The target is a CENP-V/GFA domain-containing protein from Burkholderiales, possibly just one domain of the full protein.

Target sequence: MNELPLHEGGCLCGAVRYRIEGEPLTSGLCHCASCRRASGAPAVAWLTVHRDRFDWLTGAPFSYRSSPGVLRTFCGQCGTPLTYRRAGEETLDVTTATLDAPQDYPPREDTWPEERLPWFPCLASEAGAARLG

The site is built largely from strands, which carry W56, F62, S63, R65, L71, T73 and R85, with loops contributing A60, P61, P68, G69, A87 and G88. The binder is a 93-residue minibinder that meets this surface with its first two helices.

Starting design: GNEHLSEEEIIERIQNYRDEAEILQEMLIDIIPPGELSIPNLKSLIQNVEDAIEEVEELSEDHDYEELEEILEMLQEMKEVLEYLIEIEEEAQ

Predicted complex (target, then binder):
Amino acid sequence: MNELPLHEGGCLCGAVRYRIEGEPLTSGLCHCASCRRASGAPAVAWLTVHRDRFDWLTGAPFSYRSSPGVLRTFCGQCGTPLTYRRAGEETLDVTTATLDAPQDYPPREDTWPEERLPWFPCLASEAGAARLG
Amino acid sequence: GNEHLSEEEIIERIQNYRDEAEILQEMLIDIIPPGELSIPNLKSLIQNVEDAIEEVEELSEDHDYEELEEILEMLQEMKEVLEYLIEIEEEAQ
């Protein structure tokens, strides 16, 4: 019996929606400067899935080739960042916060921690602002 | 430039450009559903395709691999489809 649960998400305005089948591969929090500029957030939570487990359901996103082989998608109406994909990988990353149930996928690791803003997550982090790692 | 890349580095770049071309093709297919064509989205995607073409052409100037020609053909075909879609959408206005 093949039981692949479905997870849906989408942009702020609802023009672009997507679906993920099955369990994600990894869940992480990226601190790199490119993710910060692409989102306007101090860090971005990403859910990594196999590319063949992801489908666009409603609308079509805009895309931006941010570097050779890297394609970022976002909603052309409201700007919500949606996916990140790198050539040579069989996976793509989905912005965790745009899932309908993002609470189910807490990040389990930090990526690019050397680029972490010194005040993040110290604003209201667990165990207080003095601990960063 | 590219003329100093090792054979292993060239092969890796070729594989990455092939994968990127496939990604761009998937994006094109996702845009095509009737009634959802957006001229700004089509123009954004054609720019992504044109940038990839330019990079593959630059690599092919110094390296004579048949696979680079195949990738260029794929990218050029996508550009032609995008130009056609833009044209018919503009004429329908």

All structures and outcomes here are computer predictions of binding, not measurements. Each step makes its substitutions in the working design, the best so far, and is judged against it. Substitutions always refer to binder residues.

## Step 1: N48L

N48, on helix 2, hydrogen-bonds to the target's S63 and to the backbone of S63 and R65, while resting against R65. What happens with leucine in its place?

Result: Computed binding goes down, and the model cannot place the variant with confidence. Leucine is about the same size but has no polar group, so it probably leaves the target's backbone without its hydrogen-bond partner.

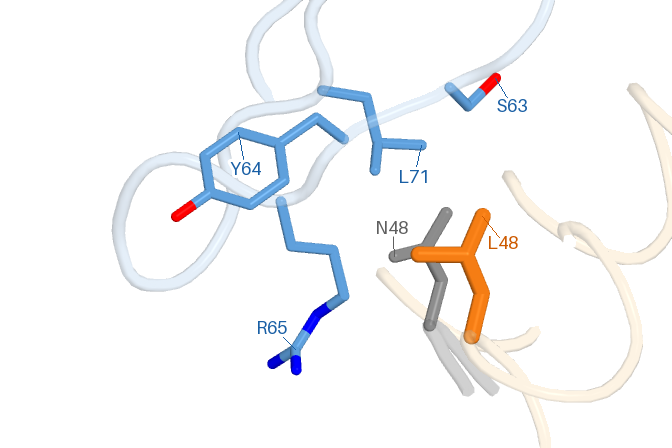
N48L beside target S63, Y64, R65 and L71, with the old side chain in gray, the new one in orange and target residues in blue. Here and below, any dashes link polar atoms that lie close in one sampled model; the discussion ignores those that don't recur across predictions.

## Step 2: E55D

E55, further along helix 2, forms a salt bridge with target R65 and leans on P68. What does the shorter acid, aspartate, do here?

Result: Computed binding goes up, and E55D enters the working design. D55 keeps the salt bridge and gives up P68, while the binder's A52 now meets R65. A shorter, less flexible acid may hold the arginine closer to the helix.

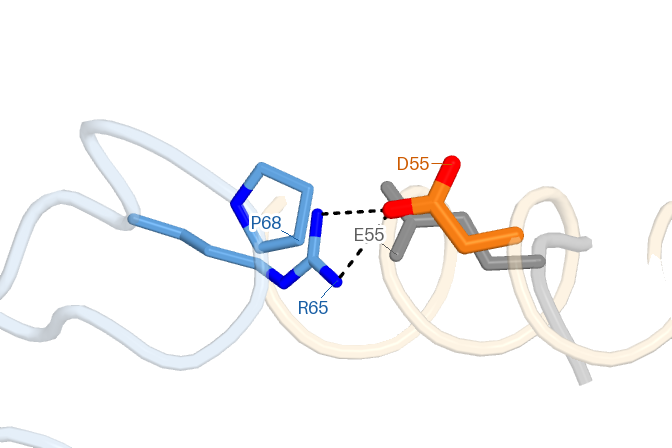
E55D with target R65 and P68.

## Step 3: E20P and E26N

On helix 1, E20 lies against target R65 and G69, forming a salt bridge with the first and a hydrogen bond to the backbone of the second. E26 pairs with target R85. How do proline and asparagine fare in their places?

Result: Computed binding drops steeply, and no reliable bound arrangement emerges. Both negative charges are gone, and proline tends to disrupt a helix, but this step cannot apportion the damage.

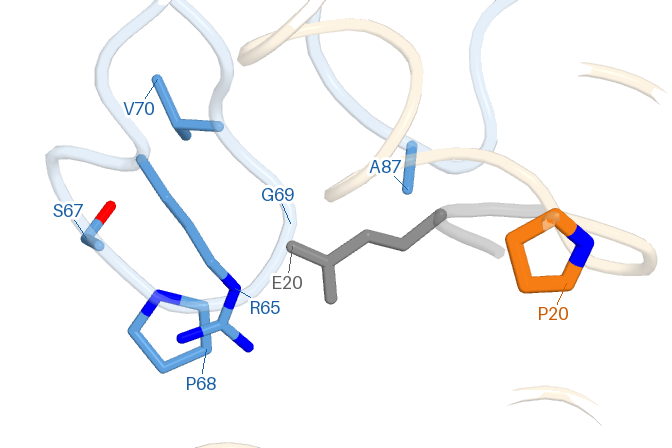
E20P, laid onto the earlier design's pose, near target R65, P68, G69 and A87.

## Step 4: E26I

Now E26, the salt-bridge partner of target R85, changes alone. What follows when it becomes isoleucine?

Result: Down goes computed binding. I26 makes no lasting contact with the target, which suggests that this position engages the arginine through charge and that a hydrocarbon has little to offer there.

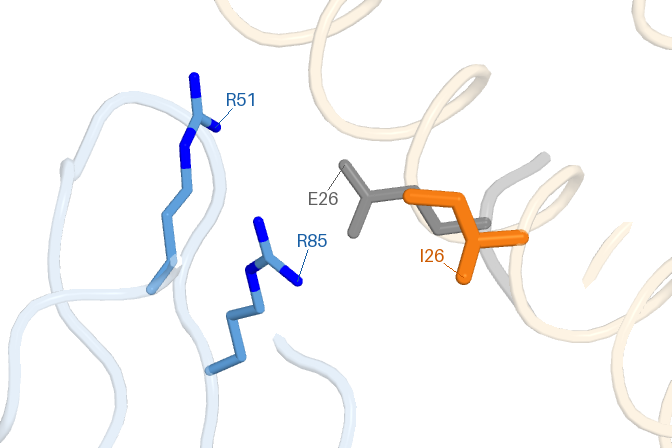
E26I with target R51 and R85.

## Step 5: I31Y

I31, on helix 1, only grazes target A60. What is the effect of a larger, aromatic tyrosine?

Result: Computed binding falls, even though Y31 settles against A60. The contacts do not explain the loss; the ring may fit poorly among the binder's own side chains.

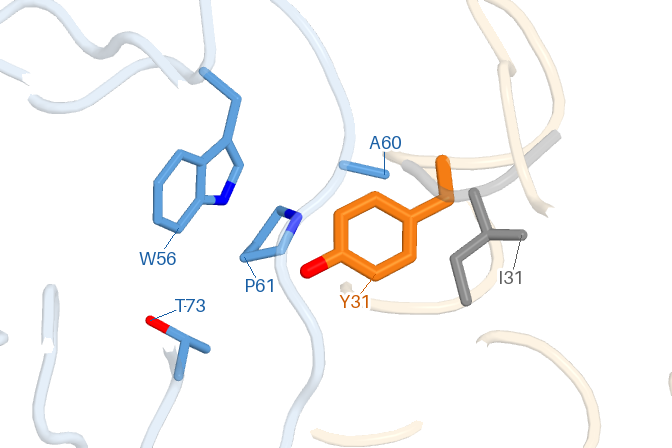
I31Y near target W56, A60, P61 and T73.

## Step 6: A52Q

A52, on helix 2, sits against target R65. How does the longer, polar glutamine compare?

Result: Computed binding goes down sharply. Q52 still lies against R65, so the contacts alone give no reason. Possibly a long polar side chain interferes with the arginine where the binder's acids hold it.

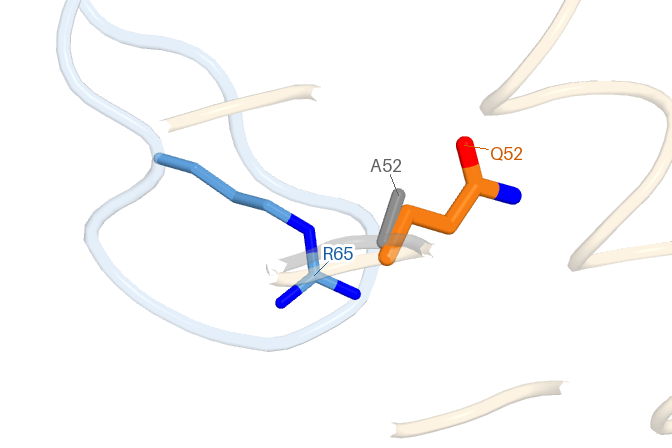
A52Q with target R65.

## Step 7: D19A and I31P

D19, on helix 1, rests on target A87 and G88 and hydrogen-bonds to the G88 backbone, while I31 brushes A60. What do alanine at 19 and proline at 31 bring?

Result: The pair sends computed binding far down and leaves the binder's placement uncertain. Alanine cannot make the side-chain hydrogen bond, and proline may distort helix 1. Either or both could be responsible.

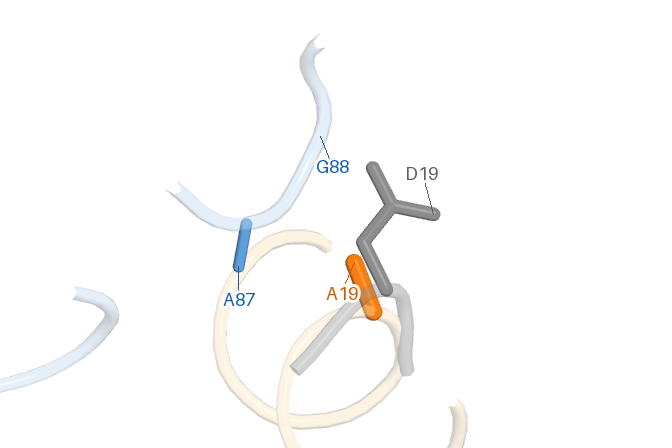
D19A with target A87 and G88.

## Step 8: E20Q

E20 has its salt bridge to target R65 and its hydrogen bond to the G69 backbone. What happens with glutamine, similar in shape but neutral?

Result: There is a large fall in computed binding, with no trustworthy model of the complex. Since size hardly changes, the likely cause is the missing carboxylate, which both balances the arginine's charge and accepts hydrogen bonds strongly.

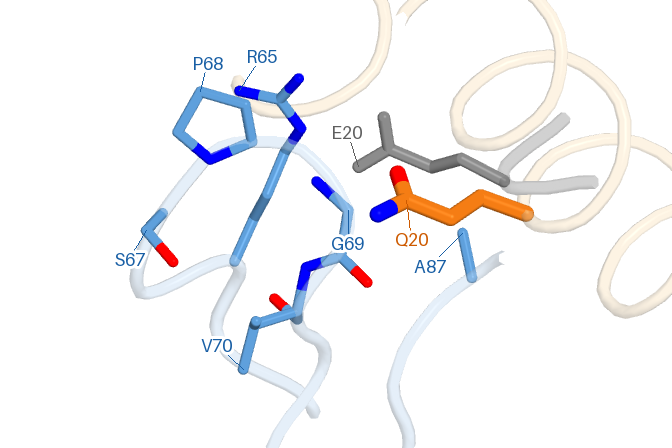
E20Q, laid onto the earlier design's pose, near target R65, P68, G69 and A87.

## Step 9: L24R and N41Q

L24, on helix 1, touches target L71. N41, on helix 2, hydrogen-bonds to the backbone of target P61 and lies against F62. How does the design respond to arginine at 24 and glutamine at 41?

Result: Computed binding plunges, and the model settles on no dependable docking. Arginine would bring charge to a hydrophobic contact, and glutamine may overreach the backbone, though neither is tested alone.

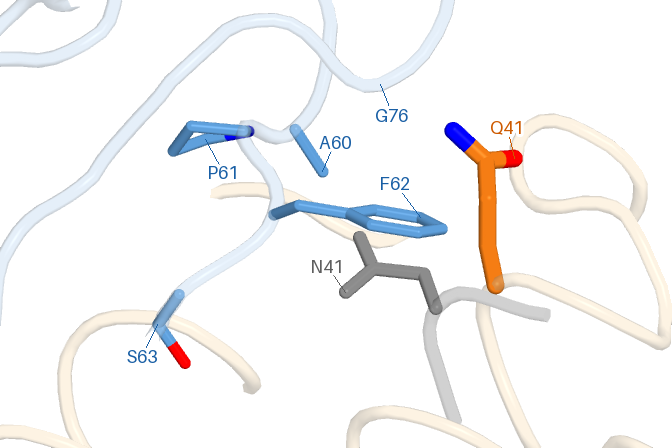
N41Q near target A60, P61, F62 and S63.

## Step 10: L45K

L45, on helix 2, makes only faint contact with target S63. What changes when it becomes lysine?

Result: Computed binding declines. K45 hydrogen-bonds to S63, and the binder's N41 gains a bond to the A60 backbone. However, the binder's D19 and S44 lose their bonds to the backbone of G88 and S63 respectively, and A52 leaves R65. The binder seems to shift, giving up more than it gains.

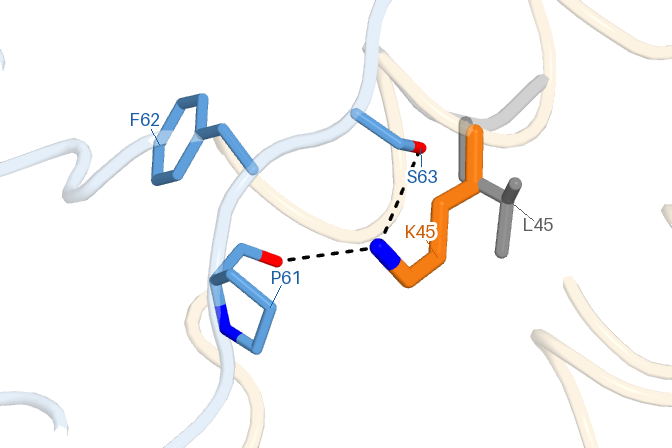
L45K with target P61, F62 and S63.

## Step 11: S38K

S38, in the loop between helices 1 and 2, just skims target F62. What does a long, positively charged lysine do there?

Result: Computed binding goes down a long way. K38 finds no stable partner on the target, although the binder's N41 picks up a hydrogen bond to the A60 backbone. These contacts do not account for the drop; serine may help shape the turn into helix 2.

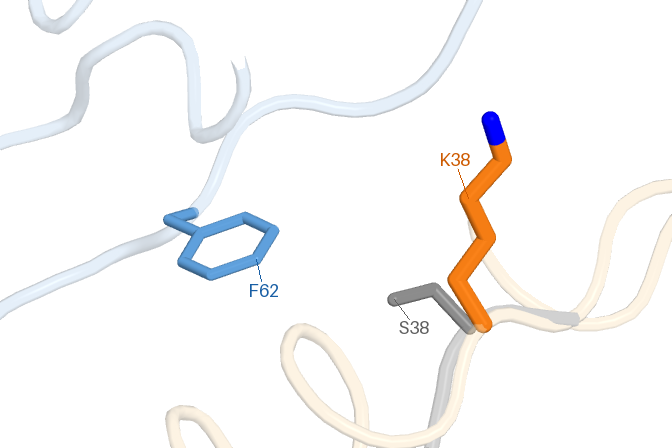
S38K with target F62.

## Step 12: Y17E and N41S

Y17, on helix 1, lightly touches target R65 and P68, and N41 engages F62 and the P61 backbone. What comes of glutamate at 17 together with serine at 41?

Result: Computed binding falls heavily. E17 only grazes R65. S41 hydrogen-bonds to the backbone of A60 and P61 and lies against A60 and F62. Elsewhere on the binder, D30 comes to rest on W56 and S44 on F62, while A52 loses R65. The added contacts evidently do not compensate, and the cause cannot be assigned to either substitution.

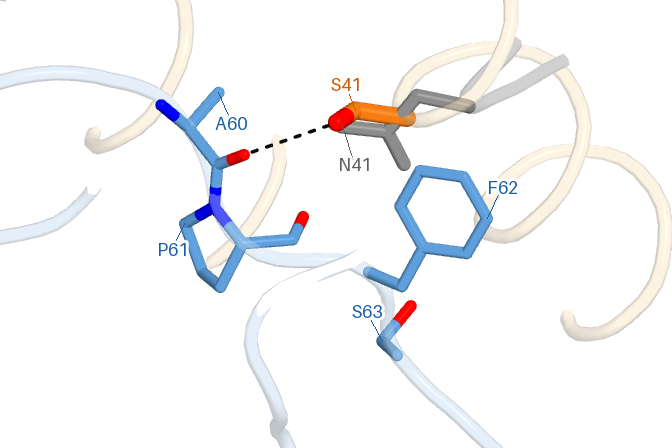
N41S near target A60, P61, F62 and S63.

## Step 13: Y17F

Y17, with its light touch on target R65 and P68, now changes alone. What if it loses just its hydroxyl and becomes phenylalanine?

Result: Computed binding holds about level, and the working design keeps tyrosine. F17 has no persistent target contact, so the hydroxyl and those faint contacts appear to contribute little.

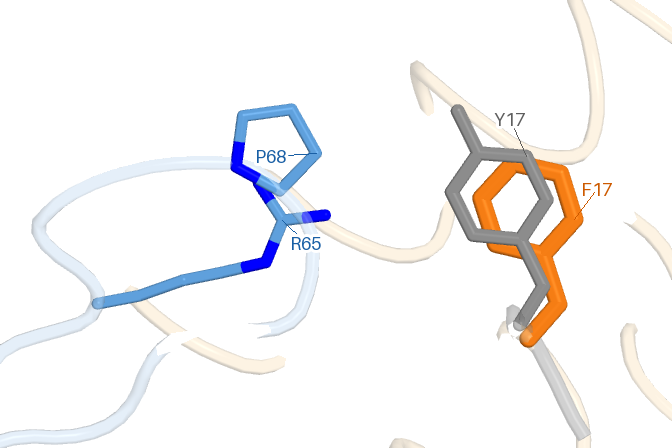
Y17F with target R65 and P68.

## Step 14: A52V

A52 still sits against target R65. How does the branched, nonpolar valine do here?

Result: Computed binding rises, and A52V joins E55D in the working design. V52 lies against R65, while the binder's E20 loses its packing contact with that arginine but keeps the salt bridge. Taken with the glutamine result, this suggests that a compact hydrocarbon supports the arginine's side chain better than a long polar one.

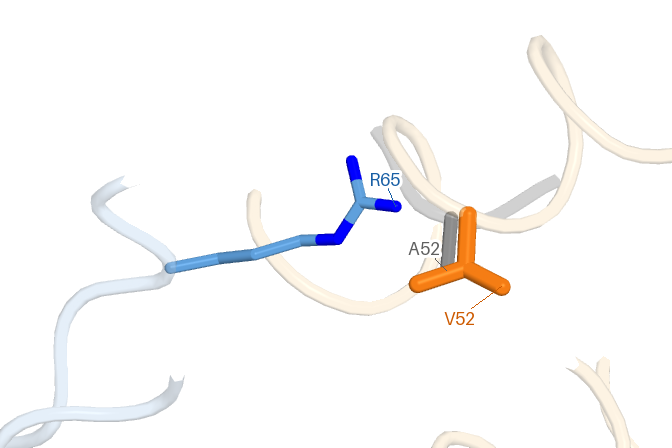
A52V with target R65.

## Step 15: E20Q

With valine at 52, E20 retains its salt bridge to target R65 and its hold on G69. What does glutamine do in this new setting?

Result: Once more computed binding goes far down, and the complex cannot be modelled with any assurance. The repeat strengthens the inference that position 20 needs its charge.

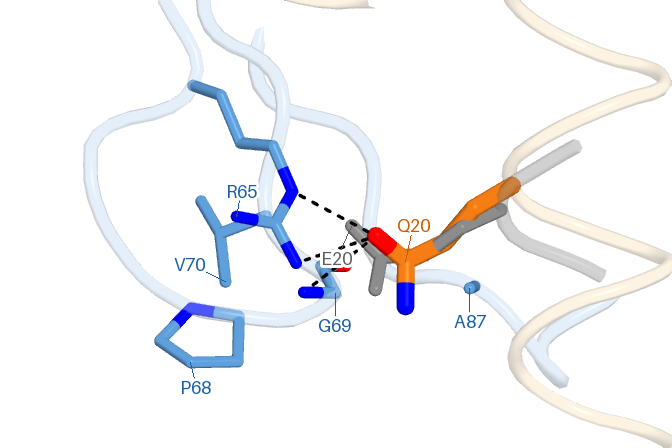
E20Q near target R65, P68, G69, V70 and A87.

## Step 16: I23D and N41Y

I23, on helix 1, lies against target L71 and R85, and N41 against F62, with its hydrogen bond to the P61 backbone. How do aspartate at 23 and tyrosine at 41 perform?

Result: Computed binding suffers a large drop. D23 forms a salt bridge with target R51 but leaves L71 and R85. Y41 covers A60, P61 and F62 without the hydrogen bond. The binder's M27 also loses T73, and D19 and S44 lose their bonds to the target backbone. The new contacts probably cannot repay these losses, though each substitution's share is unknown.

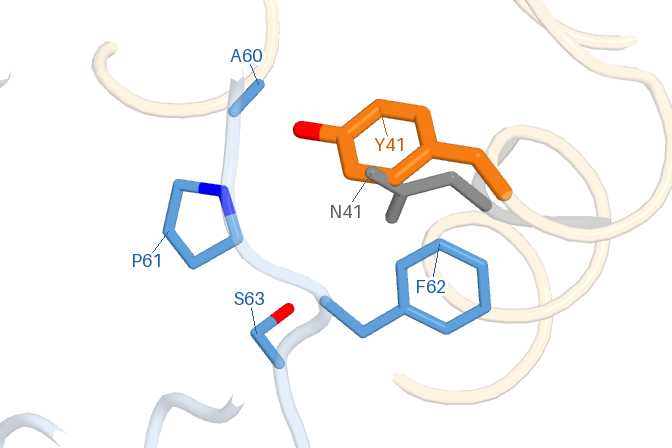
N41Y near target A60, P61, F62 and S63.

## Step 17: D51A

The binder's D51, on helix 2, makes glancing contact with target R65. What is the effect of trimming it to alanine?

Result: Computed binding is essentially unchanged, and D51 stays. A51 grazes R65 just as the aspartate does. An acid near this arginine seems to matter little unless it is placed to pair with it.

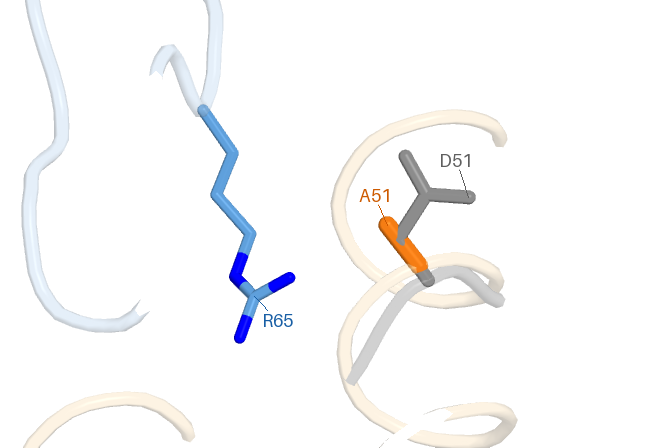
D51A with target R65.

## Step 18: I23M and P34L

I23 contacts target L71 and R85, while P34, at the end of helix 1, has no regular target contact. What happens with methionine at 23 and leucine at 34?

Result: Computed binding goes up, and both substitutions pass into the working design. M23 keeps L71 and R85 and also reaches A87, while L34 brushes W56, L57, G59 and A60. The binder's L37 now meets A60 and E20 again rests on R65, though D19 loses its hydrogen bond to G88. Methionine's flexible reach may help, as may removing the proline, but the credit cannot be divided.

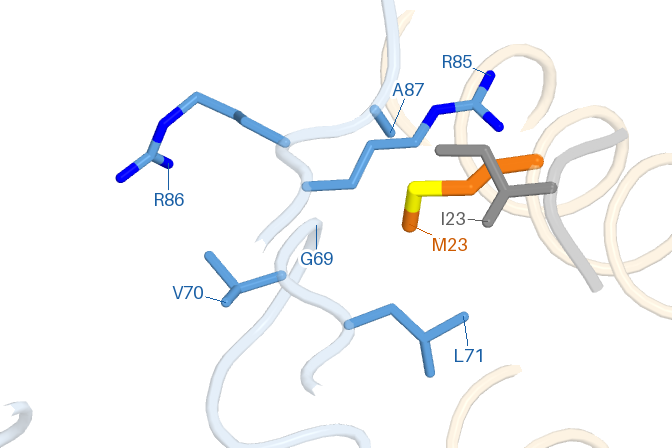
I23M near target L71, R85, R86 and A87.

## Step 19: L34V

L34 lightly touches target W56, L57, G59 and A60. How does the smaller valine compare?

Result: Computed binding stays about where it is, so leucine remains. V34 nestles against W56, T58 and G59, but the closer contact brings no clear gain. This position appears to accept either hydrophobic side chain.

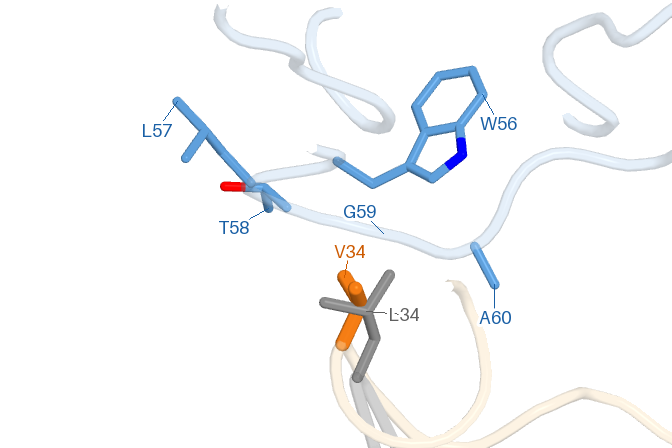
L34V with target W56, L57, T58, G59 and A60.

## The final design and what the target wants

The best design overall is the one from step 18, carrying I23M, P34L, A52V and E55D. Its computed binding is far above that of the start, and its interface is predicted with confidence.

Final design: GNEHLSEEEIIERIQNYRDEAEMLQEMLIDIIPLGELSIPNLKSLIQNVEDVIEDVEELSEDHDYEELEEILEMLQEMKEVLEYLIEIEEEAQ

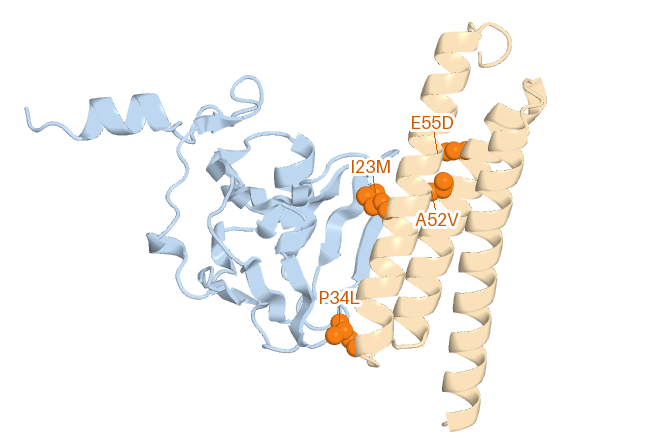
The whole final complex, with the target in pale blue, the binder in pale orange and side chains that differ from the start as orange spheres.

The predictions favor a binder organized around target R65. Glutamate at 20 pairs with that arginine and bonds to the G69 backbone, aspartate suits position 55 better than glutamate, and a compact valine at 52 lies against the arginine's side chain. Another acid, E26, is favored opposite target R85 and also pairs with R51 in the final model.

Along helix 2, the modelled interface uses short polar side chains to meet the target's backbone: N41 at P61, S44 at S63, and N48 at S63 and R65. Only N48 among these is tested alone. Hydrophobic contact comes from the binder's M23, L24 and M27 around target L71, L37 at A60 and P40 at F62, while D19 rests on the A87 and G88 loop. The binder tolerates phenylalanine at 17, valine at 34 and alanine at 51.

The predictions disfavor removing the charge at 20, hydrophobic replacements at 26 or 48, glutamine at 52, tyrosine at 31, and lysine at 38 or 45. Prolines introduced into helix 1 and charges facing L71 also look risky, though they appear only in paired substitutions. Above all, the predictions favor preserving the salt bridges to R65 and R85 and the well-placed backbone hydrogen bonds, since a new contact alone is no guarantee of higher computed binding.